# Mutating a minibinder against a CUB domain-containing protein

The target is a CUB domain-containing protein from Adineta steineri.

Target sequence: MVKPPYKPSQLPLVSINGTIIGIYKTTVGTNSTTATPGNYIGQYIPTESPYNACDNNTGTKYLSFGTCGETTIDSICGLNTGLYLELQRGLSLIIGLQMCTGNDYPERDPFIVSLEGSNLSGTVLNLGTSWTLIYNGPSGLQTDPGRSTCGRFQSINNTIQYKSYRFLVSAKRSISNSVQYSEIQLHGY

Starting binder sequence: MASDLQELGLYPSVDKDGNVTFKSTKDPTEEEFEALLKRRQFNEEAQEMLRKAFRKYLKEKREKEQ

Computed backbone of the complex, before any changes:
Amino acid sequence: MVKPPYKPSQLPLVSINGTIIGIYKTTVGTNSTTATPGNYIGQYIPTESPYNACDNNTGTKYLSFGTCGETTIDSICGLNTGLYLELQRGLSLIIGLQMCTGNDYPERDPFIVSLEGSNLSGTVLNLGTSWTLIYNGPSGLQTDPGRSTCGRFQSINNTIQYKSYRFLVSAKRSISNSVQYSEIQLHGY
Amino acid sequence: MASDLQELGLYPSVDKDGNVTFKSTKDPTEEEFEALLKRRQFNEEAQEMLRKAFRKYLKEKREKEQ
């Protein structure tokens, strides 16, 4: 099948209505566990919420502790966190991603990430069986691009339109108390 | 539930020289590692990075056993 002769613009990730769900203790194919604001297990800094990763502003970041609290420094901290969302635009064919770093602590930068797609909506998106894996690979931040700065574009070999996407971080740059990023930008049609 | 690599106790990171390395909380075998790569559908670039890091991990382990 031949692709269409034109290419749509980069897609917005975020509904103004705030339907972005932070998650922790979640891996590819497993059920999502909802994260909450705070500074302890399963939490993200309240002013550094999941919305900040999807607001097209490298001056704001999303910071997750995963299975750690603010004062814990460990290799596992912040891993298996992320978000899922339904695209405001609707059905979209995602063919790439690009991540942008937070303002400090490069140790917290995502290193290995995954993206999953779904055409389901609502609370069923908490089920691992709702999701189809479309990317499991480098974040594009393998070389530190600097702070509040976007890394290398990562191509995604995907031919299916989805309206909902789940993004997860499974490795980070180095030992630290969390995972953080200012943007996870999805590209496609 | 742990990530793919965390099932084997493996944590990739970047050292000061820019090399991908593993720290391990377990003692995974090469067979377990390769089975994980197949099972979890890492893309080609990720597989190459992870294999390079794992070979270094195995070399360092063998040297410690001497």

All structures and outcomes here are computed predictions, and nothing is measured.

## 1. Phe42Leu

Binder Phe42, in a loop, rests against target Ile112 and Asn136. Phe42Leu seems to diminish predicted affinity and is not kept. Leucine holds Asn136 but loses Ile112, and the binder shifts. The smaller side chain probably cannot span the surface that the ring covers.

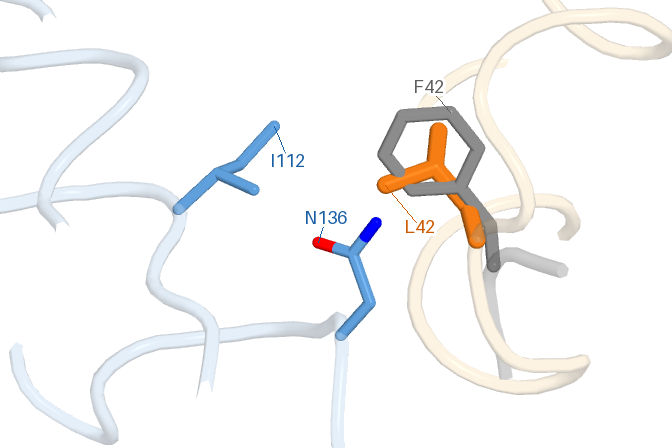
Phe42Leu beside target Ile112 and Asn136, with the old side chain gray, the new one orange and target residues blue. These views use one predicted model apiece and draw its polar contacts as dashes; some don't hold up in repeat predictions, and the text doesn't count them.

## 2. Ala2Arg/Gln41Ile

Both binder positions lie in loops: Ala2 grazes target Thr27, and Gln41 lies against target Leu133. The Ala2Arg/Gln41Ile variant is expected to bind much less strongly and is dropped. Arg2 only brushes target Thr30, and Ile41 hardly reaches Leu133 or Asn136. Weaker packing on Leu133 may contribute, but the two mutations cannot be separated.

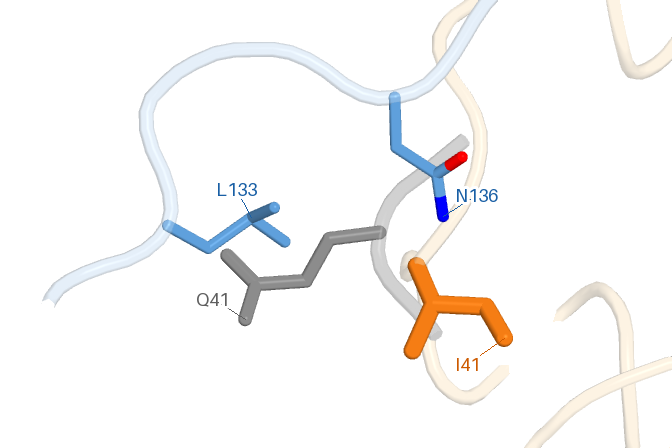
Gln41Ile with target Leu133 and Asn136.

## 3. Ser13Leu

Ser13, on the binder's first strand, skims target Lys172, Arg173 and Ser174. After Ser13Leu, the predicted affinity for the target is higher, making this the best design so far. Leucine itself only grazes target Arg173, Ser174 and Ile175. However, binder Pro12 now meets target Phe111, and binder Val14 and Gly18 engage target Gln142. Leucine may steady the strand and so seat its neighbors better.

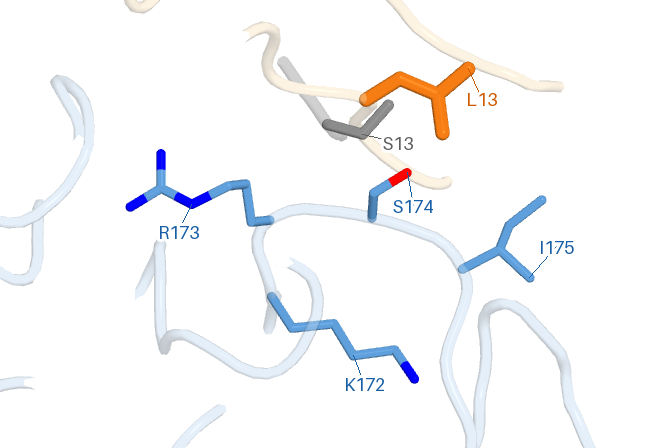
Ser13Leu with target Lys172, Arg173, Ser174 and Ile175.

## 4. Arg40Tyr

Arg40, in the binder's second helix, makes a backbone hydrogen bond to target Asn136. The modelled outcome of Arg40Tyr is a loss of binding, so arginine stays. Tyrosine keeps the bond and adds packing against target Val28, but binder Gln6, Tyr11 and Pro12 lose target Leu79, Ser75 and Phe111, respectively. Accommodating the ring may cost more elsewhere than it gains locally.

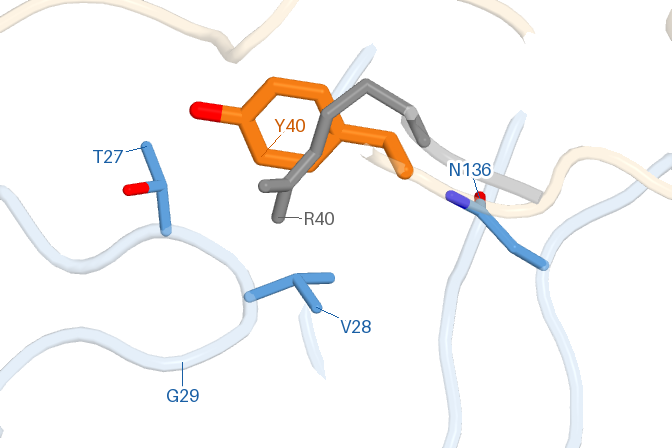
Arg40Tyr with target Thr27, Val28, Gly29 and Asn136.

## 5. Pro12Ser/Asp15Asn

On the binder's first strand, Pro12 sits against target Phe111 and Ala171, while Asp15 brushes target Gln142. Computed for Pro12Ser/Asp15Asn: far weaker binding, and the pair is discarded. Ser12 loses Phe111, Asn15 only skims target Arg173, and binder Val14 and Gly18 let go of Gln142. Replacing a rigid, nonpolar ring with serine is a plausible cause, though Asp15Asn may contribute.

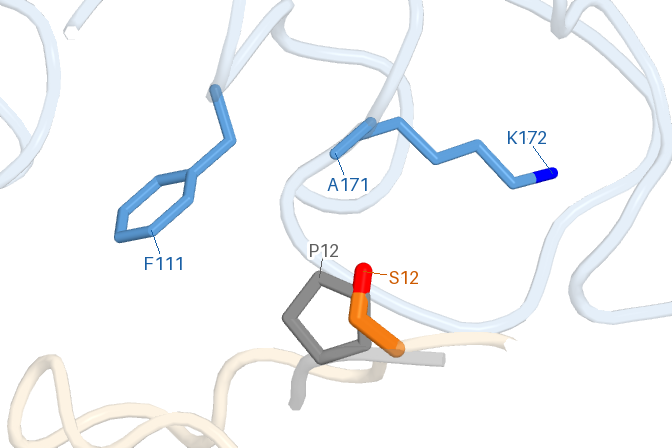
Pro12Ser with target Phe111, Ala171 and Lys172.

## 6. Tyr11Asn

Tyr11, on the same binder strand, covers target loop residues Ser75, Ile76 and Leu79. In this binder, Tyr11Asn sharply reduces predicted binding and is not kept. Asparagine retains only Ser75, and neighboring binder Pro12 loses target Phe111. A short polar amide is probably a poor partner for this largely hydrophobic patch.

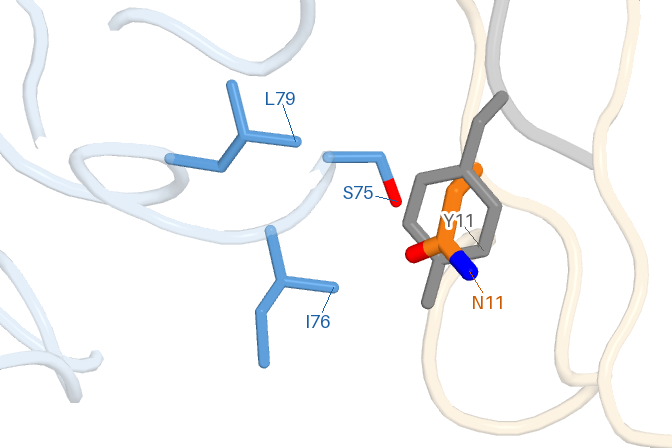
Tyr11Asn with target Ser75, Ile76 and Leu79.

## 7. Lys16Pro/Met49Trp

Binder loop residue Lys16 has no lasting target contact, while Met49, in the third helix, lies against target Phe111, Pro138 and Gln142. Lys16Pro/Met49Trp seems to diminish modelled affinity greatly and is dropped. Pro16 remains unengaged, Trp49 loses Pro138, and binder Val14 and Gly18 part from Gln142. The bulky indole may crowd the site, proline may distort the loop, or both.

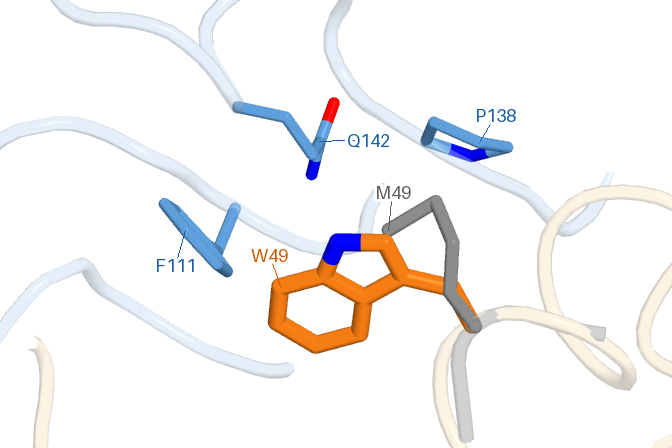
Met49Trp with target Phe111, Pro138 and Gln142.

## 8. Asp15Glu

Asp15, on the binder's first strand, makes only glancing contact with target Gln142. The Asp15Glu variant is predicted to bind less strongly, so aspartate stays. Glutamate finds no stable partner, and binder Val14 and Gly18 again lose Gln142. Since the charge is unchanged, the shorter side chain may matter for shaping the adjoining turn.

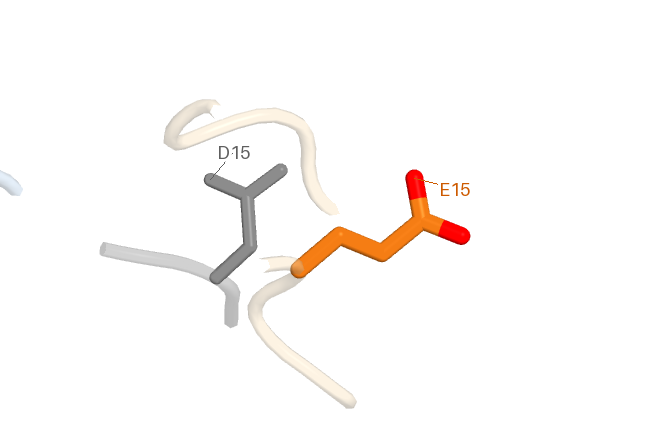
Asp15Glu, with no target residue near enough to be drawn.

## 9. Gln6His/Asp17Gln

Gln6, in the binder's first helix, touches target Ile76 and Leu79 and hydrogen-bonds to Asn80; binder loop residue Asp17 grazes target Thr143. After Gln6His/Asp17Gln, the computed affinity is higher, and both mutations join Ser13Leu in the best design so far. His6 keeps only Leu79, and binder Gly18 loses its bond to target Gln142. In exchange, binder Asp15, Lys16 and Gln17 form backbone hydrogen bonds to target Arg173, Asp144 and Thr143, respectively. These bonds may explain the gain, though neither mutation is tested alone.

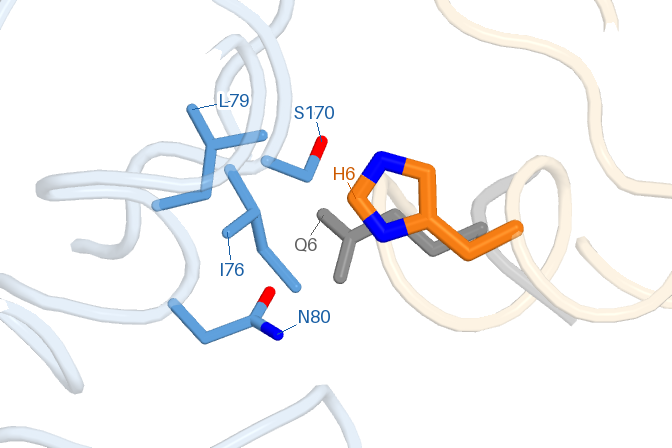
Gln6His with target Ile76, Leu79, Asn80 and Ser170.

## 10. Val14Glu/Gln17Leu

Binder strand residue Val14 nestles among target Phe111, Gln142 and Arg173, pairing its backbone with that of Arg173; binder Gln17 bonds to target Thr143. The predicted outcome of Val14Glu/Gln17Leu is a large loss of binding, and neither is kept. Glu14 forms a salt bridge with Arg173 but gives up Phe111, Gln142 and the backbone pairing, while Leu17 disengages. The new charge pair apparently cannot repay the lost packing and hydrogen bonds.

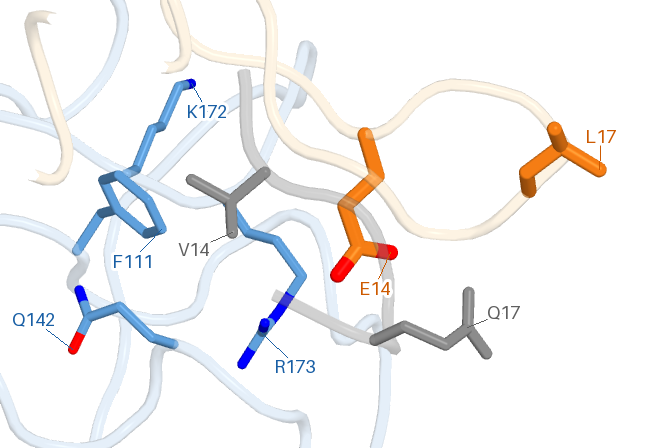
Val14Glu/Gln17Leu with target Phe111, Gln142, Lys172 and Arg173.

## 11. Arg40Thr

Binder helix residue Arg40 still bonds through its backbone to target Asn136. Computed for Arg40Thr: weaker binding, so arginine stays. Threonine preserves the bond, and the binder even gains packing elsewhere, so the contacts do not explain the result. Threonine and tyrosine both favor helices less than arginine does, which might account for both losses.

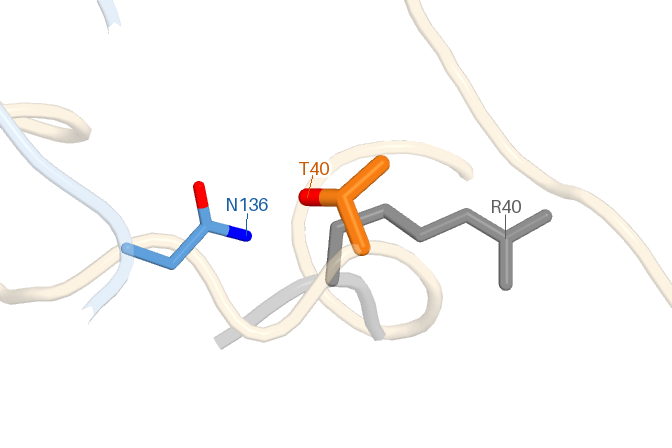
Arg40Thr with target Asn136.

## 12. Val14Trp/Phe42Thr

Binder Val14 contacts target Phe111, Gln142 and Arg173 from the strand, and binder Phe42 contacts target Ile112 and Asn136 from its loop. Here Val14Trp/Phe42Thr greatly reduces expected binding and is discarded. The binder can no longer be placed reliably, so its new contacts are unknown. Overfilling one hydrophobic site while underfilling another is a possible explanation.

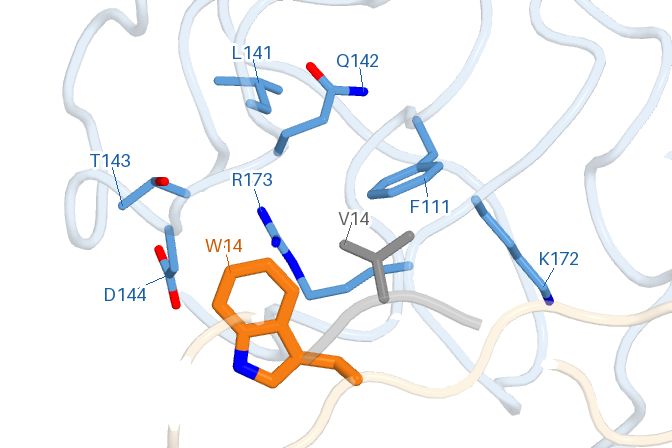
Val14Trp with target residues including Phe111, Gln142, Asp144 and Arg173.

## 13. His6Tyr/Val14Glu

Binder helix residue His6 leans on target Leu79, while binder Val14 occupies its site by target Phe111, Gln142 and Arg173. His6Tyr/Val14Glu seems to diminish predicted affinity severely and is dropped. The binder shifts, with Tyr6 covering target Ser75, Ile76 and Leu79 and bonding to the Ser75 backbone. Glu14 keeps only packing against Arg173. Both Val14Glu variants fare badly, suggesting that a charge is poorly tolerated beside Phe111, although neither isolates it.

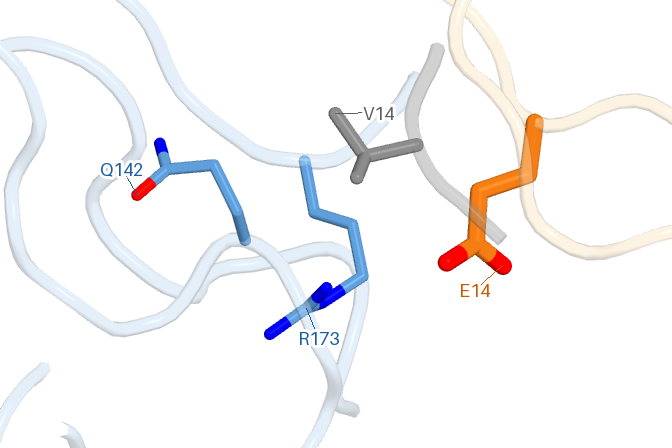
Val14Glu with target Gln142 and Arg173, the old binder superimposed on the new pose.

## 14. Tyr11Asn/Val20Tyr

Binder Tyr11 now rests on target Ser75, and Val20, on the binder's second strand, touches target Phe111. The Tyr11Asn/Val20Tyr variant is expected to bind far less strongly and is not kept. Both new residues retain those partners, but the binder moves, and its Pro12, Leu13 and Val14 lose target Phe111, Ser174 and Gln142, respectively. Tyr11Asn is damaging alone in trial 6, so the effect of Val20Tyr remains unclear.

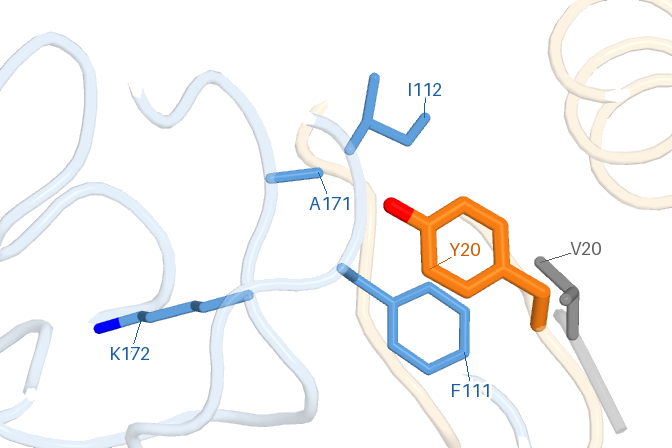
Val20Tyr with target Phe111, Ile112, Ala171 and Lys172.

## 15. His6Gln/Pro12Lys

Binder His6 touches target Leu79, and binder Pro12 sits against target Phe111. After His6Gln/Pro12Lys, the modelled affinity is much lower, and both are discarded. In a shifted pose, Gln6 merely brushes target Ile76, while Lys12 hydrogen-bonds to the backbone of target Lys172 and Arg173. Binder positions 12 and 14 both lose Phe111, and the new polar bonds probably cannot replace that packing.

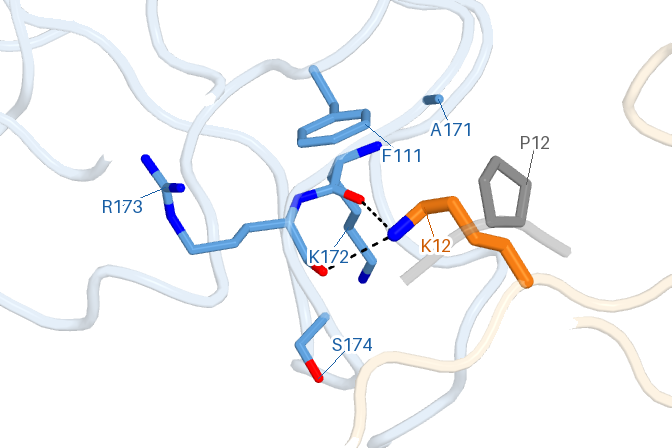
Pro12Lys with target Phe111, Ala171, Lys172, Arg173 and Ser174.

## 16. Pro12Leu

Binder Pro12, lying against target Phe111, now changes alone. The computed outcome of Pro12Leu is a large loss of binding, so proline stays. Leucine still reaches Phe111, but binder Val14 loses target Gln142, and binder Asp15 and Lys16 lose their backbone bonds to target Arg173 and Asp144. Hydrophobicity thus seems insufficient. Proline's constrained backbone may align the strand, which would also fit the serine and lysine variants.

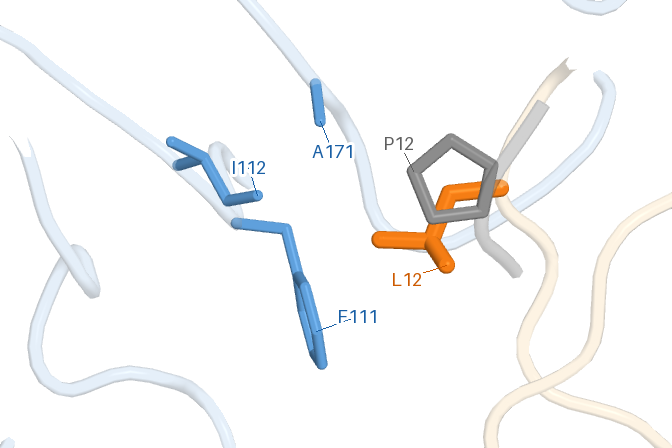
Pro12Leu with target Phe111, Ile112 and Ala171.

## 17. Lys23Leu/Phe42Leu

Lys23, on the binder's second strand, skims target Ser75, while binder Phe42 covers target Ile112 and Asn136. Computed for Lys23Leu/Phe42Leu: essentially unaltered binding, and the best design so far stands. Leu42 again loses Ile112, but Leu23 settles against target Ile175. This hydrophobic contact may offset the penalty seen in trial 1, although the rest of the binder also differs from that trial.

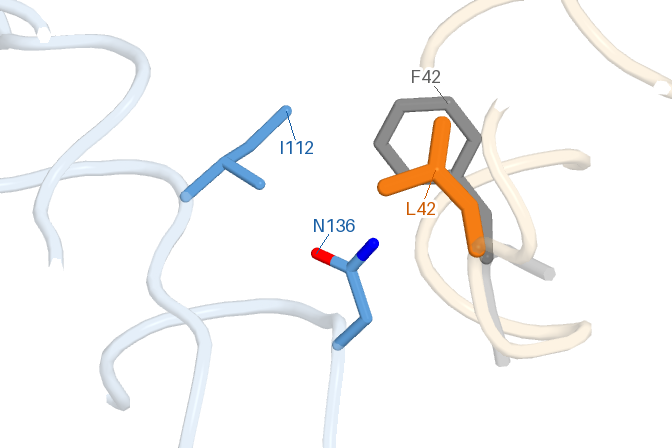
Phe42Leu with target Ile112 and Asn136.

## 18. Tyr11Ile/Gln17Asp

Binder strand residue Tyr11 touches target Ser75, and binder loop residue Gln17 makes a backbone bond to target Thr143. In this binder, Tyr11Ile/Gln17Asp boosts predicted binding and is carried forward. Both contacts persist, binder His6 gains a hydrogen bond to Ser75, and binder Leu50 reaches target Phe111. Isoleucine, unlike asparagine, is hydrophobic and favors strands, while aspartate suits turns. Either could underlie the gain.

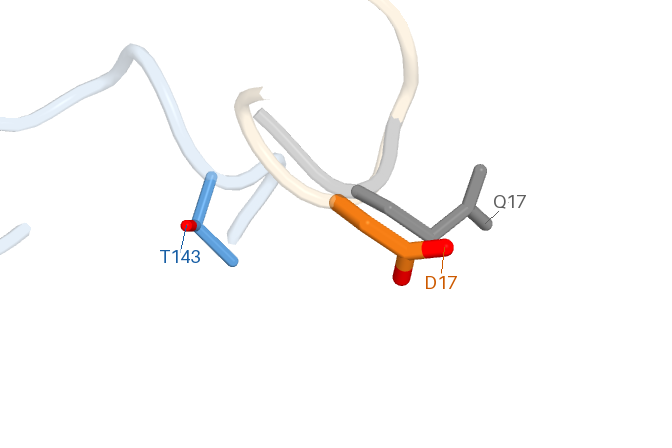
Gln17Asp with target Thr143.

## The final design and what the target wants

The best design overall comes from trial 18 and is predicted to bind far better than the start, with a confidently modelled interface. It carries Gln6His/Tyr11Ile/Ser13Leu, position 17 having returned to aspartate.

Final binder sequence: MASDLHELGLIPLVDKDGNVTFKSTKDPTEEEFEALLKRRQFNEEAQEMLRKAFRKYLKEKREKEQ

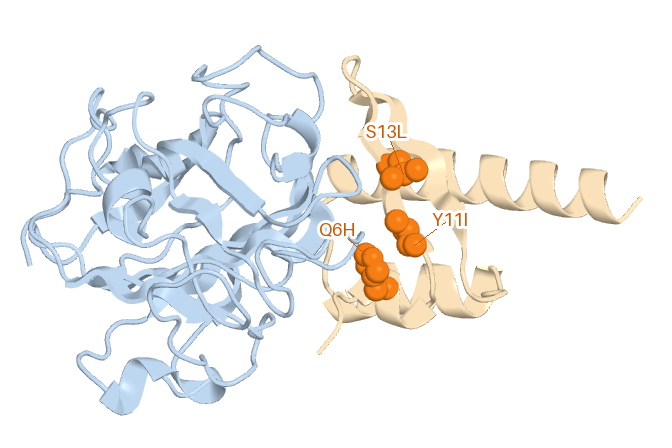
The final complex, with the target pale blue, the binder pale orange and the side chains that differ from the start as orange spheres.

The predictions favor a nonpolar cluster around target Phe111, supplied by binder Pro12, Val14, Val20, Met49 and Leu50. Proline at 12 has direct support, while the case for compact valine at 14 and flexible methionine at 49 rests on paired mutations. Alongside this cluster, the backbone of binder residues 14 to 18 hydrogen-bonds to target Arg173 and Gln142 through Asp144. This stretch appears best supported by hydrophobic residues at binder positions 11 and 13 and aspartate rather than glutamate at 15.

On the flanks, binder His6 meets target Ser75 and Ile76, while binder Arg40 and Asn43 make backbone bonds to target Asn136. The predictions favor arginine at 40 and a phenylalanine at 42 that reaches target Ile112. They disfavor asparagine at 11, replacing Pro12, and variants with charge or great bulk at 14. A new salt bridge or aromatic contact is not expected to help if it comes at the expense of the Phe111 packing and the backbone bonds beside it.